Recognition of a GyrI-like protein by a nanobody

The target was a GyrI-like small molecule binding domain-containing protein from Bacillota, and the sequence used may represent one domain of it.

Target sequence: MYFRYHVNYDSPKTGQPVGLFVAVWHLVGKCLTEEETQEYWKNRKYFEEALPIPPFYSDGNTIGAVTWFKNNDKTSKLVNKLEFYFRMLKKYNVSVEVTETDSPGKIIYEDDYQVGVVASDIEK

Starting nanobody: QVQLVESGGGLVQAGGSLRLSCTASGYAFHLLTMAWYRQAPGKERELVAAIKLLVDTDYADSVKGRFTISRDNTKNTVSLQMDSLKPEDTAVYYCNAIRSRSLNGPPKEFWGQGTQVTVSS

Backbone model:
Amino acid sequence: MYFRYHVNYDSPKTGQPVGLFVAVWHLVGKCLTEEETQEYWKNRKYFEEALPIPPFYSDGNTIGAVTWFKNNDKTSKLVNKLEFYFRMLKKYNVSVEVTETDSPGKIIYEDDYQVGVVASDIEK
Amino acid sequence: QVQLVESGGGLVQAGGSLRLSCTASGYAFHLLTMAWYRQAPGKERELVAAIKLLVDTDYADSVKGRFTISRDNTKNTVSLQMDSLKPEDTAVYYCNAIRSRSLNGPPKEFWGQGTQVTVSS
Repeated sequence: MYFRYHVNYDSPKTGQPVGLFVAVWHLVGKCLTEEETQEYWKNRKYFEEALPIPPFYSDGNTIGAVTWFKNNDKTSKLVNKLEFYFRMLKKYNVSVEVTETDSPGKIIYEDDYQVGVVASDIEK
Repeated sequence: QVQLVESGGGLVQAGGSLRLSCTASGYAFHLLTMAWYRQAPGKERELVAAIKLLVDTDYADSVKGRFTISRDNTKNTVSLQMDSLKPEDTAVYYCNAIRSRSLNGPPKEFWGQGTQVTVSS
């Protein structure tokens, strides 16, 4: 079973709802105060050290992959560190959902925390 | 199967405080939307407070400013801090959980057994 935190607007790159991290990044330089922006960079640094960075981000995600968390002890602990992201989206009136599935798409990347998938038009 | 166990109910004088706690098991807790409902004798069950994710809270108008819902995903608990209690708050309080949105099927809802809160005047 996999899960994903996302907003209700789509990425033109993936055709899927924008994920939690990217949704908050969209607020940087637009809505966030100076203090909130400083807190954003602290949280970003934390997660860049705590989560492996899928290789498809090195070229700006040209393949349009979407990440889903695995449901395990590592990710359960990590979710408690997401408070800042949920707080910013709530403050700036961006709706956030969590979705679960056993079939997130065609897996092209996997680590202990997550899978990276591409949109599949072929239901397997 | 999600199991919900409430605690912390009891008898308290008006103006007092109580803290309810609910422990969830049998599912990934961070994927549950947690809520407290209450039901007074002869009344319909009503929402008191809900918490989605860590910070997305919602409260009944009658309890705003007096009650605070919170959750701890490391302990699989949701809590309701009830301050400035009134006799009108007397009810059985129920823990509620709704599974997150699923691509594989409809949402499912789960209820605890309830805990009595009685506020004497």

The site spanned a helical face of the target, including E83, F86 and K90, and neighboring strands bearing F3, Y5 and the stretch from E97 to T101. The nanobody approached it with all three complementarity-determining regions (CDRs). Numbering is sequential along each chain and follows no antibody scheme.

Every structure and binding outcome described here was computed, not measured. Each trial altered the nanobody and was compared with the parent sequence, meaning the best design up to that point.

The first trial combined H30I in CDR1 with V55D in CDR2 and ranked far lower than the starting design. H30 had rested against the target's F3, S76 and V79, and V55 against its E83 and F86. The variant could not be placed reliably on the target. An aspartate beside an acidic and an aromatic residue is a plausible liability, but the two changes could not be judged separately.

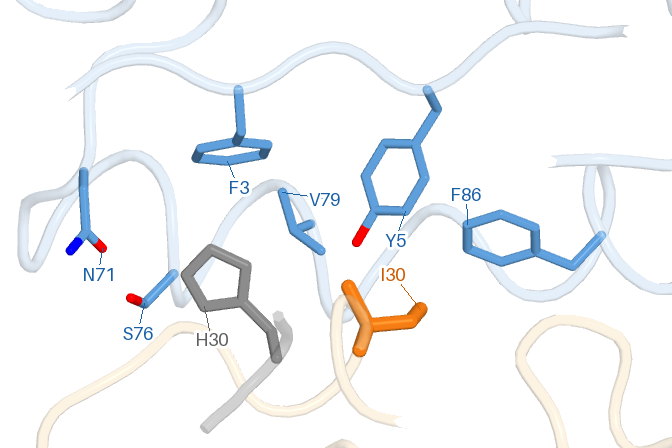
H30I is shown near the target's F3, S76 and V79, with the old side chain gray, the new one orange and target residues blue. These views use one predicted model apiece and draw its polar contacts as dashes; the text goes by what most predictions agree on, which may be fewer bonds.

D56L, in CDR2, left the ranking about the same. The aspartate had formed a salt bridge with the target's K90. Leucine gave this up but lay against both K90 and F86, while the backbone of the nanobody's T57 gained a hydrogen bond to K90 and its V55 lost touch with F86. The salt bridge appeared replaceable, and the parent sequence was kept.

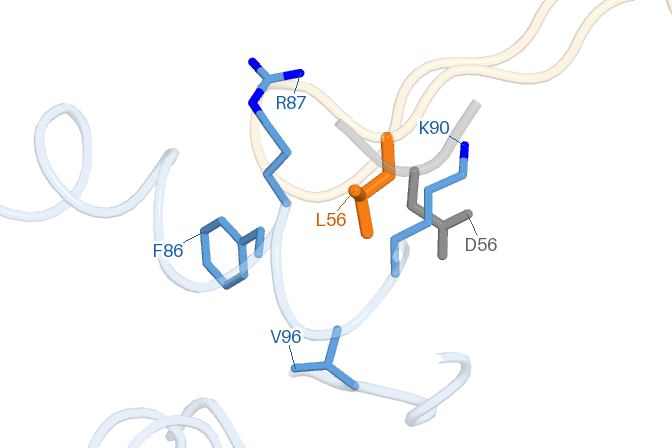
D56L is shown with the target's F86, R87 and K90.

D56I, at the same position, was predicted to improve binding. Isoleucine also traded the salt bridge for contact with the target's F86 and K90, whose long side chain offers a nonpolar surface. Elsewhere, the nanobody's T57 and N104 gained hydrogen bonds to the target's K90 and D102 backbone, respectively, and its K52 lost a salt bridge to E97. The contacts did not clearly explain the advantage over leucine. D56I was carried forward.

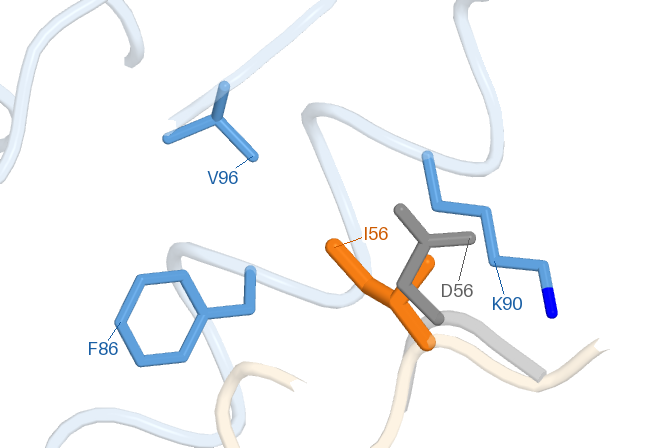
D56I is shown with the target's F86, K90 and V96.

The next trial paired N104D with G105R in CDR3, and the predicted effect was positive. Glycine had made no lasting contact, whereas arginine formed salt bridges with the target's E100 and D102. D104 kept the asparagine's hydrogen bond to the target's D102 backbone and added one to T101, although it brought negative charge close to both acids. Around the target's E100, the nanobody's S102 gained a hydrogen bond while its R99 and S100 lost their polar links. Both changes entered the parent sequence, with the credit undivided.

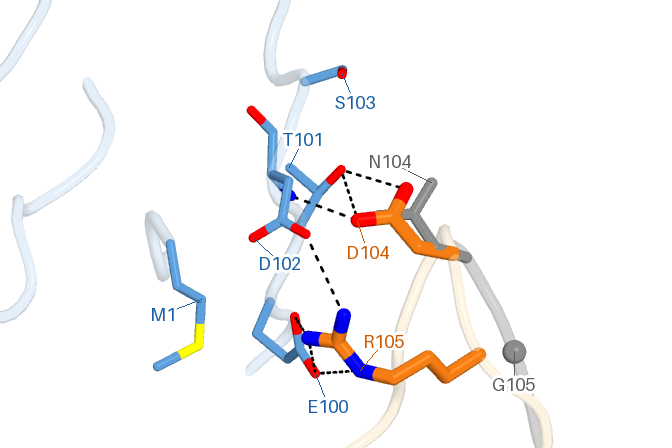
N104D and G105R are shown with the target's E100, T101 and D102.

S102N with L103F, also in CDR3, was strongly disfavored by the calculation. Asparagine stayed against the target's E100 but lacked the serine's hydrogen bond. Phenylalanine preserved the leucine's backbone bond to E100 and its contacts with T99 and T101, and also reached W68. In CDR1, L31 lost the target's M1 and V98, suggesting that the added bulk had shifted the fit.

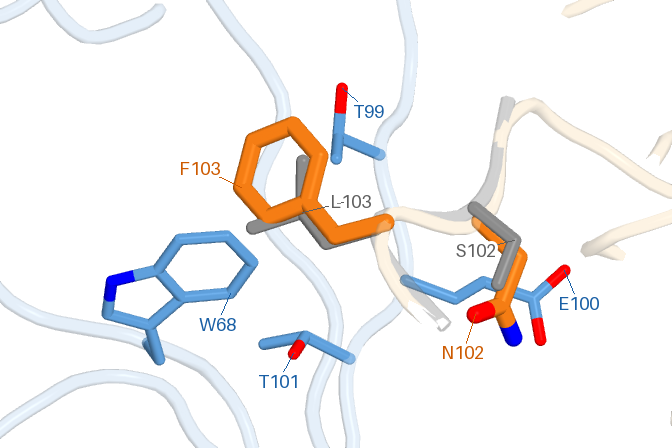
S102N and L103F are shown with the target's W68, T99, E100 and T101.

S100A, in CDR3, ranked higher and was retained. The serine, no longer hydrogen-bonded to the target's E100, had only grazed that residue and V98. Alanine settled against V98. Removing an unpartnered hydroxyl beside a nonpolar side chain probably accounted for the gain.

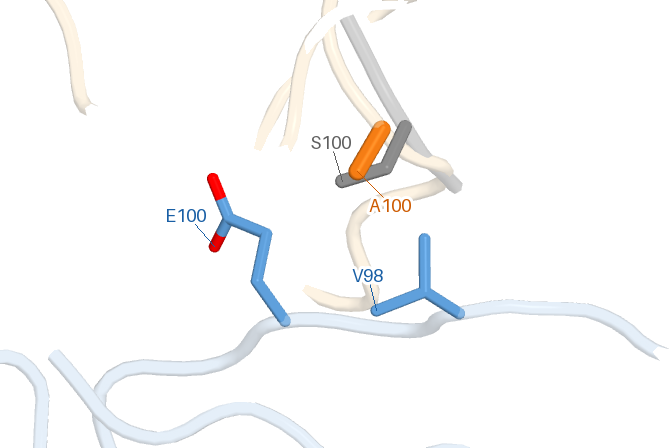
S100A is shown with the target's V98 and E100.

The reversion D104N had no appreciable predicted effect and was not adopted. Asparagine removed the close approach of like charges and still hydrogen-bonded to the target's T101 and D102. The position seemed to accept either of these similarly shaped polar residues.

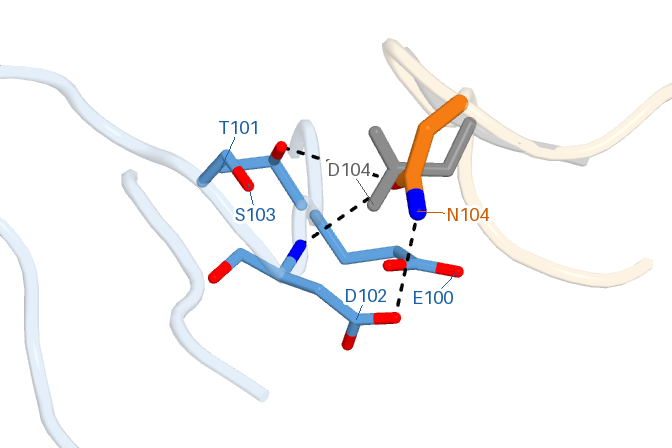
D104N is shown with the target's E100, T101 and D102.

The CDR2 pair L53W and T57V was inferior by the score. L53 had nestled among the target's Y5, F86, V96 and V98. Tryptophan exchanged V96 for E97, and the nanobody's neighboring L54 lost its contacts with E83 and F86. Position 57 only brushed the target's K90 with either side chain. Crowding by the large indole ring was a reasonable inference, though the tryptophan was not tested alone.

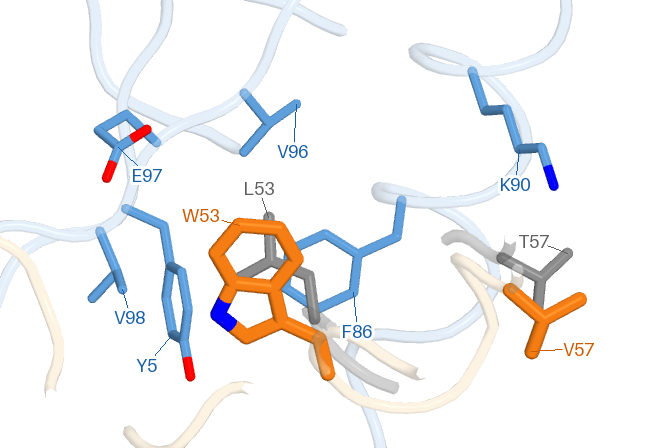
L53W and T57V are shown with the target's Y5, F86, K90, V96 and V98.

With R105Y in CDR3, the design ranked level with the parent sequence, which remained in place. Tyrosine gave up the arginine's salt bridges to the target's E100 and D102 and scarcely reached the latter. The nanobody's S102 also lost its hydrogen bond to E100, while its D104 no longer sat close to that acid. Relief of repulsion may have offset the losses, but the salt bridges were evidently dispensable in the model.

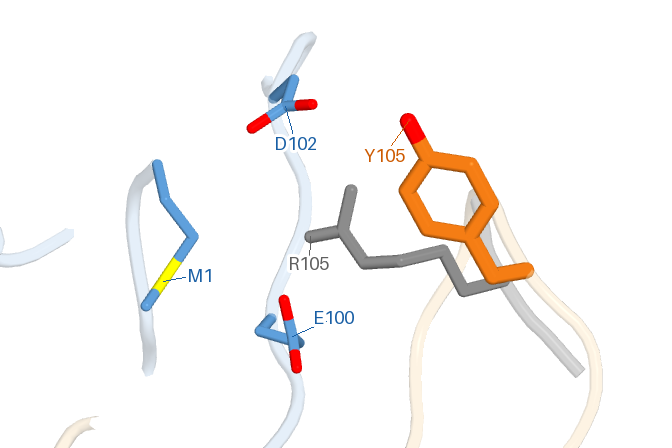
R105Y is shown with the target's E100 and D102.

R101L, in CDR3, was neither favored nor disfavored and was set aside. Arginine had hydrogen-bonded to the target's T99. Leucine instead lay against E97 and T99, keeping the backbone bond to E100 and adding one to V98. Such pairing between main chains can survive very different side chains, which may explain the tolerance.

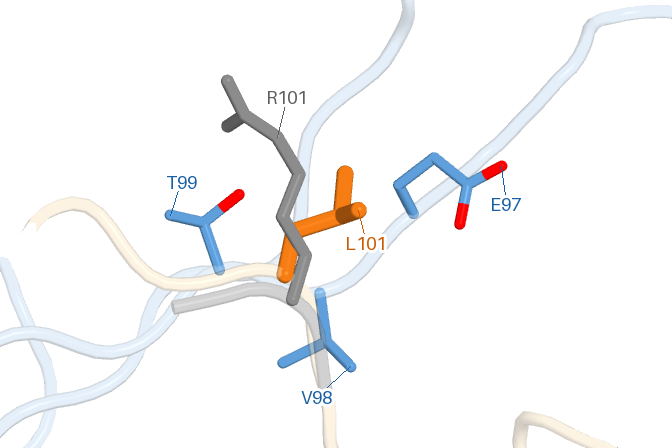
R101L is shown with the target's E97, V98 and T99.

L54E, in CDR2, was predicted to impair binding. Leucine had covered the target's N80, E83 and F86, whereas glutamate made only a glancing contact with E83. The likely cost was lost nonpolar packing, compounded by placing one carboxylate near another.

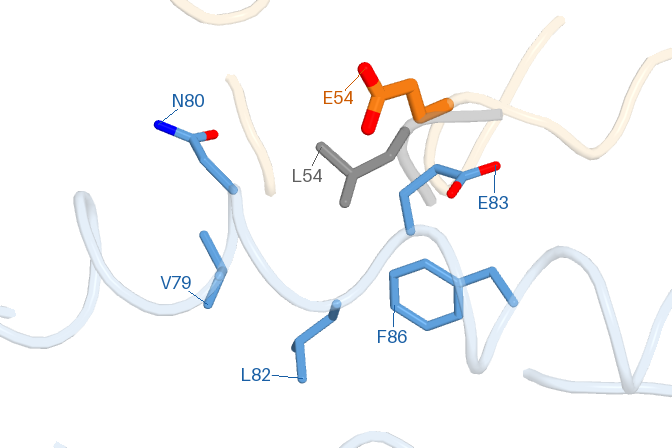
L54E is shown with the target's N80, E83 and F86.

Combining L31P in CDR1 with V55I in CDR2 had a strongly negative predicted effect. Of the leucine's partners on the target, M1, F3 and V98, proline kept only V98. Isoleucine retained the valine's contacts with F86 and R87 but lost E83. Proline also restricts the backbone and may have distorted CDR1, although either change could have contributed.

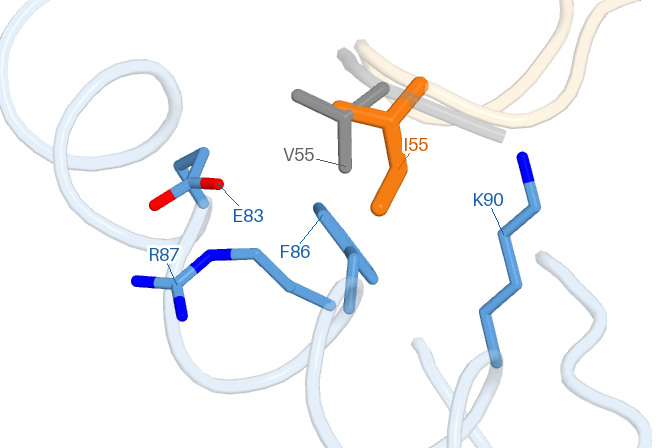
V55I is shown with the target's E83, F86, R87 and K90.

S102V, a single change in CDR3, ranked far lower. Valine still touched the target's E100 but could not hydrogen-bond to it. As in the trial containing S102N, the nanobody's L31 lost M1 and V98, and its R99 regained a salt bridge to E100. Because the serine's hydrogen bond had disappeared without penalty under R105Y, its small size may have mattered as much as its hydroxyl.

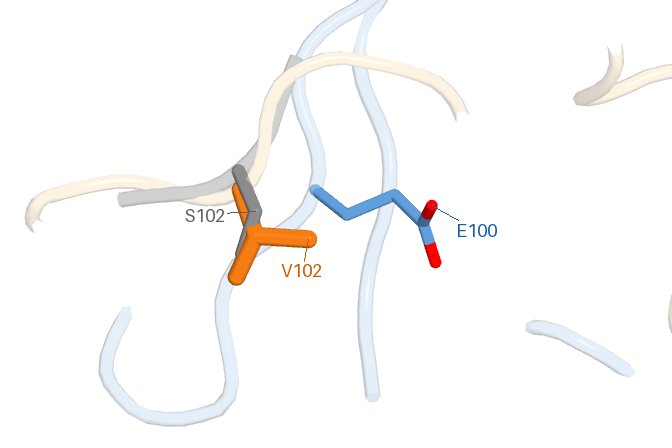
S102V is shown with the target's E100.

L53F, in CDR2, was about equal by the score, and leucine was kept. Phenylalanine preserved contact with the target's Y5, F86, V96 and V98 and added E97, while the nanobody's R101 gained a backbone bond to V98. This hydrophobic patch apparently had room for a phenyl ring but offered no reward for it.

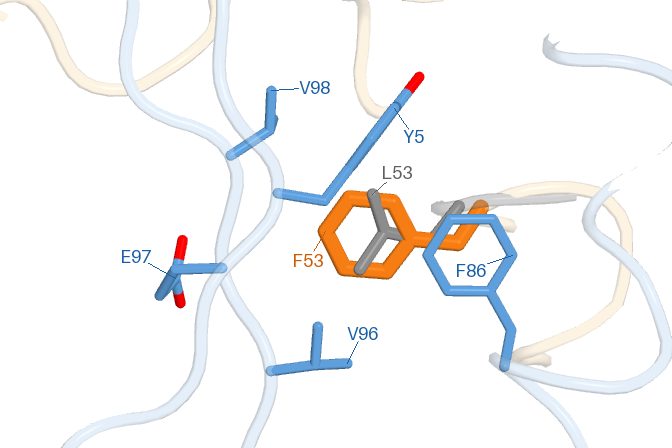
L53F is shown with the target's Y5, F86, V96, E97 and V98.

R101K with E109Q, both in CDR3, was favored by the calculation and became the parent sequence. Lysine kept the backbone bond to the target's E100 but lost the arginine's hydrogen bond to T99. Position 109 made no persistent contact before or after. The contacts did not explain the gain, which could not be assigned to either change.

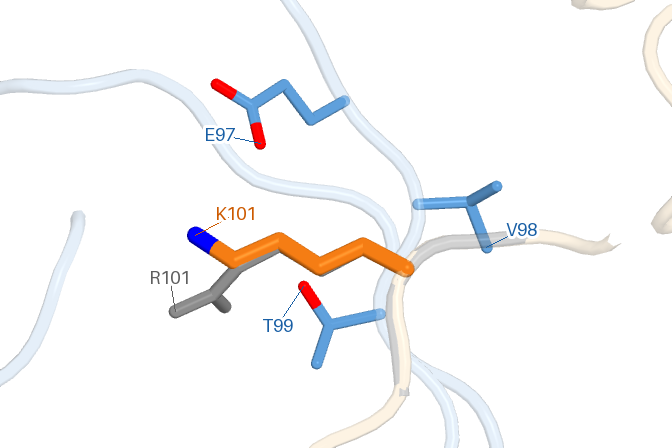
R101K is shown with the target's E97, V98 and T99.

L31Y in CDR1 together with I56S in CDR2 was predicted to impair binding severely. Tyrosine kept the target's F3 and V98 and exchanged M1 for Y5, while serine made little of the isoleucine's contact with K90. The nanobody's H30, L53 and V55 lost contact with F3, V98 and R87, respectively. A bulkier residue in one loop and reduced packing in the other may both have unsettled the interface.

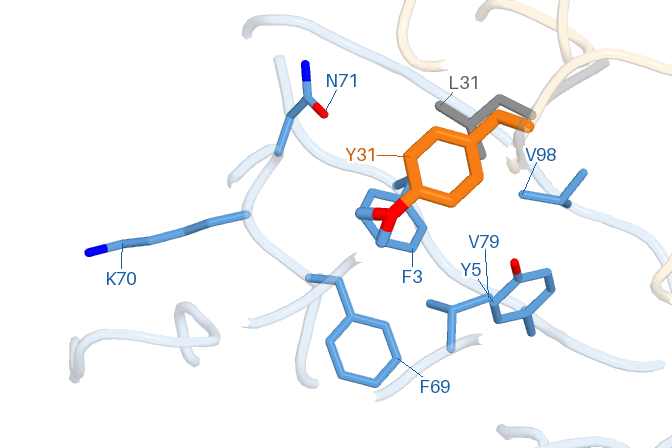
L31Y is shown with the target's F3, Y5 and V98.

The best design carried D56I, S100A, R101K, N104D, G105R and E109Q. It ranked far higher than the starting nanobody, and its interface was predicted with confidence.

Final nanobody: QVQLVESGGGLVQAGGSLRLSCTASGYAFHLLTMAWYRQAPGKERELVAAIKLLVITDYADSVKGRFTISRDNTKNTVSLQMDSLKPEDTAVYYCNAIRAKSLDRPPKQFWGQGTQVTVSS

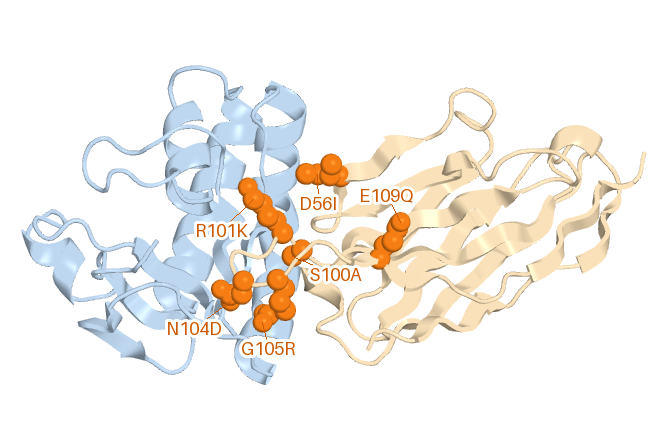
The final complex is shown with the target pale blue, the nanobody pale orange and the side chains that differ from the start as orange spheres.

Overall, the predictions favored nonpolar coverage of the target's surface around F86 by CDR2. Leucine or phenylalanine suited nanobody position 53, leucine suited 54, and isoleucine outranked both aspartate and leucine at 56. H30, L31 and V55 were best left in place, although they were altered only in paired changes.

Along the target's strand from V98 to T101, the predictions favored a CDR3 held by backbone hydrogen bonds from positions 101 and 103, with a small alanine at 100 and serine at 102. Positions 101, 104 and 105 tolerated some variety, and the salt bridges tested directly proved replaceable. The changes to avoid, by the calculation, were glutamate at 54 and valine at 102. On the weaker evidence of paired changes, the same applied to aspartate at 55, tryptophan at 53, asparagine at 102 and proline or tyrosine at 31.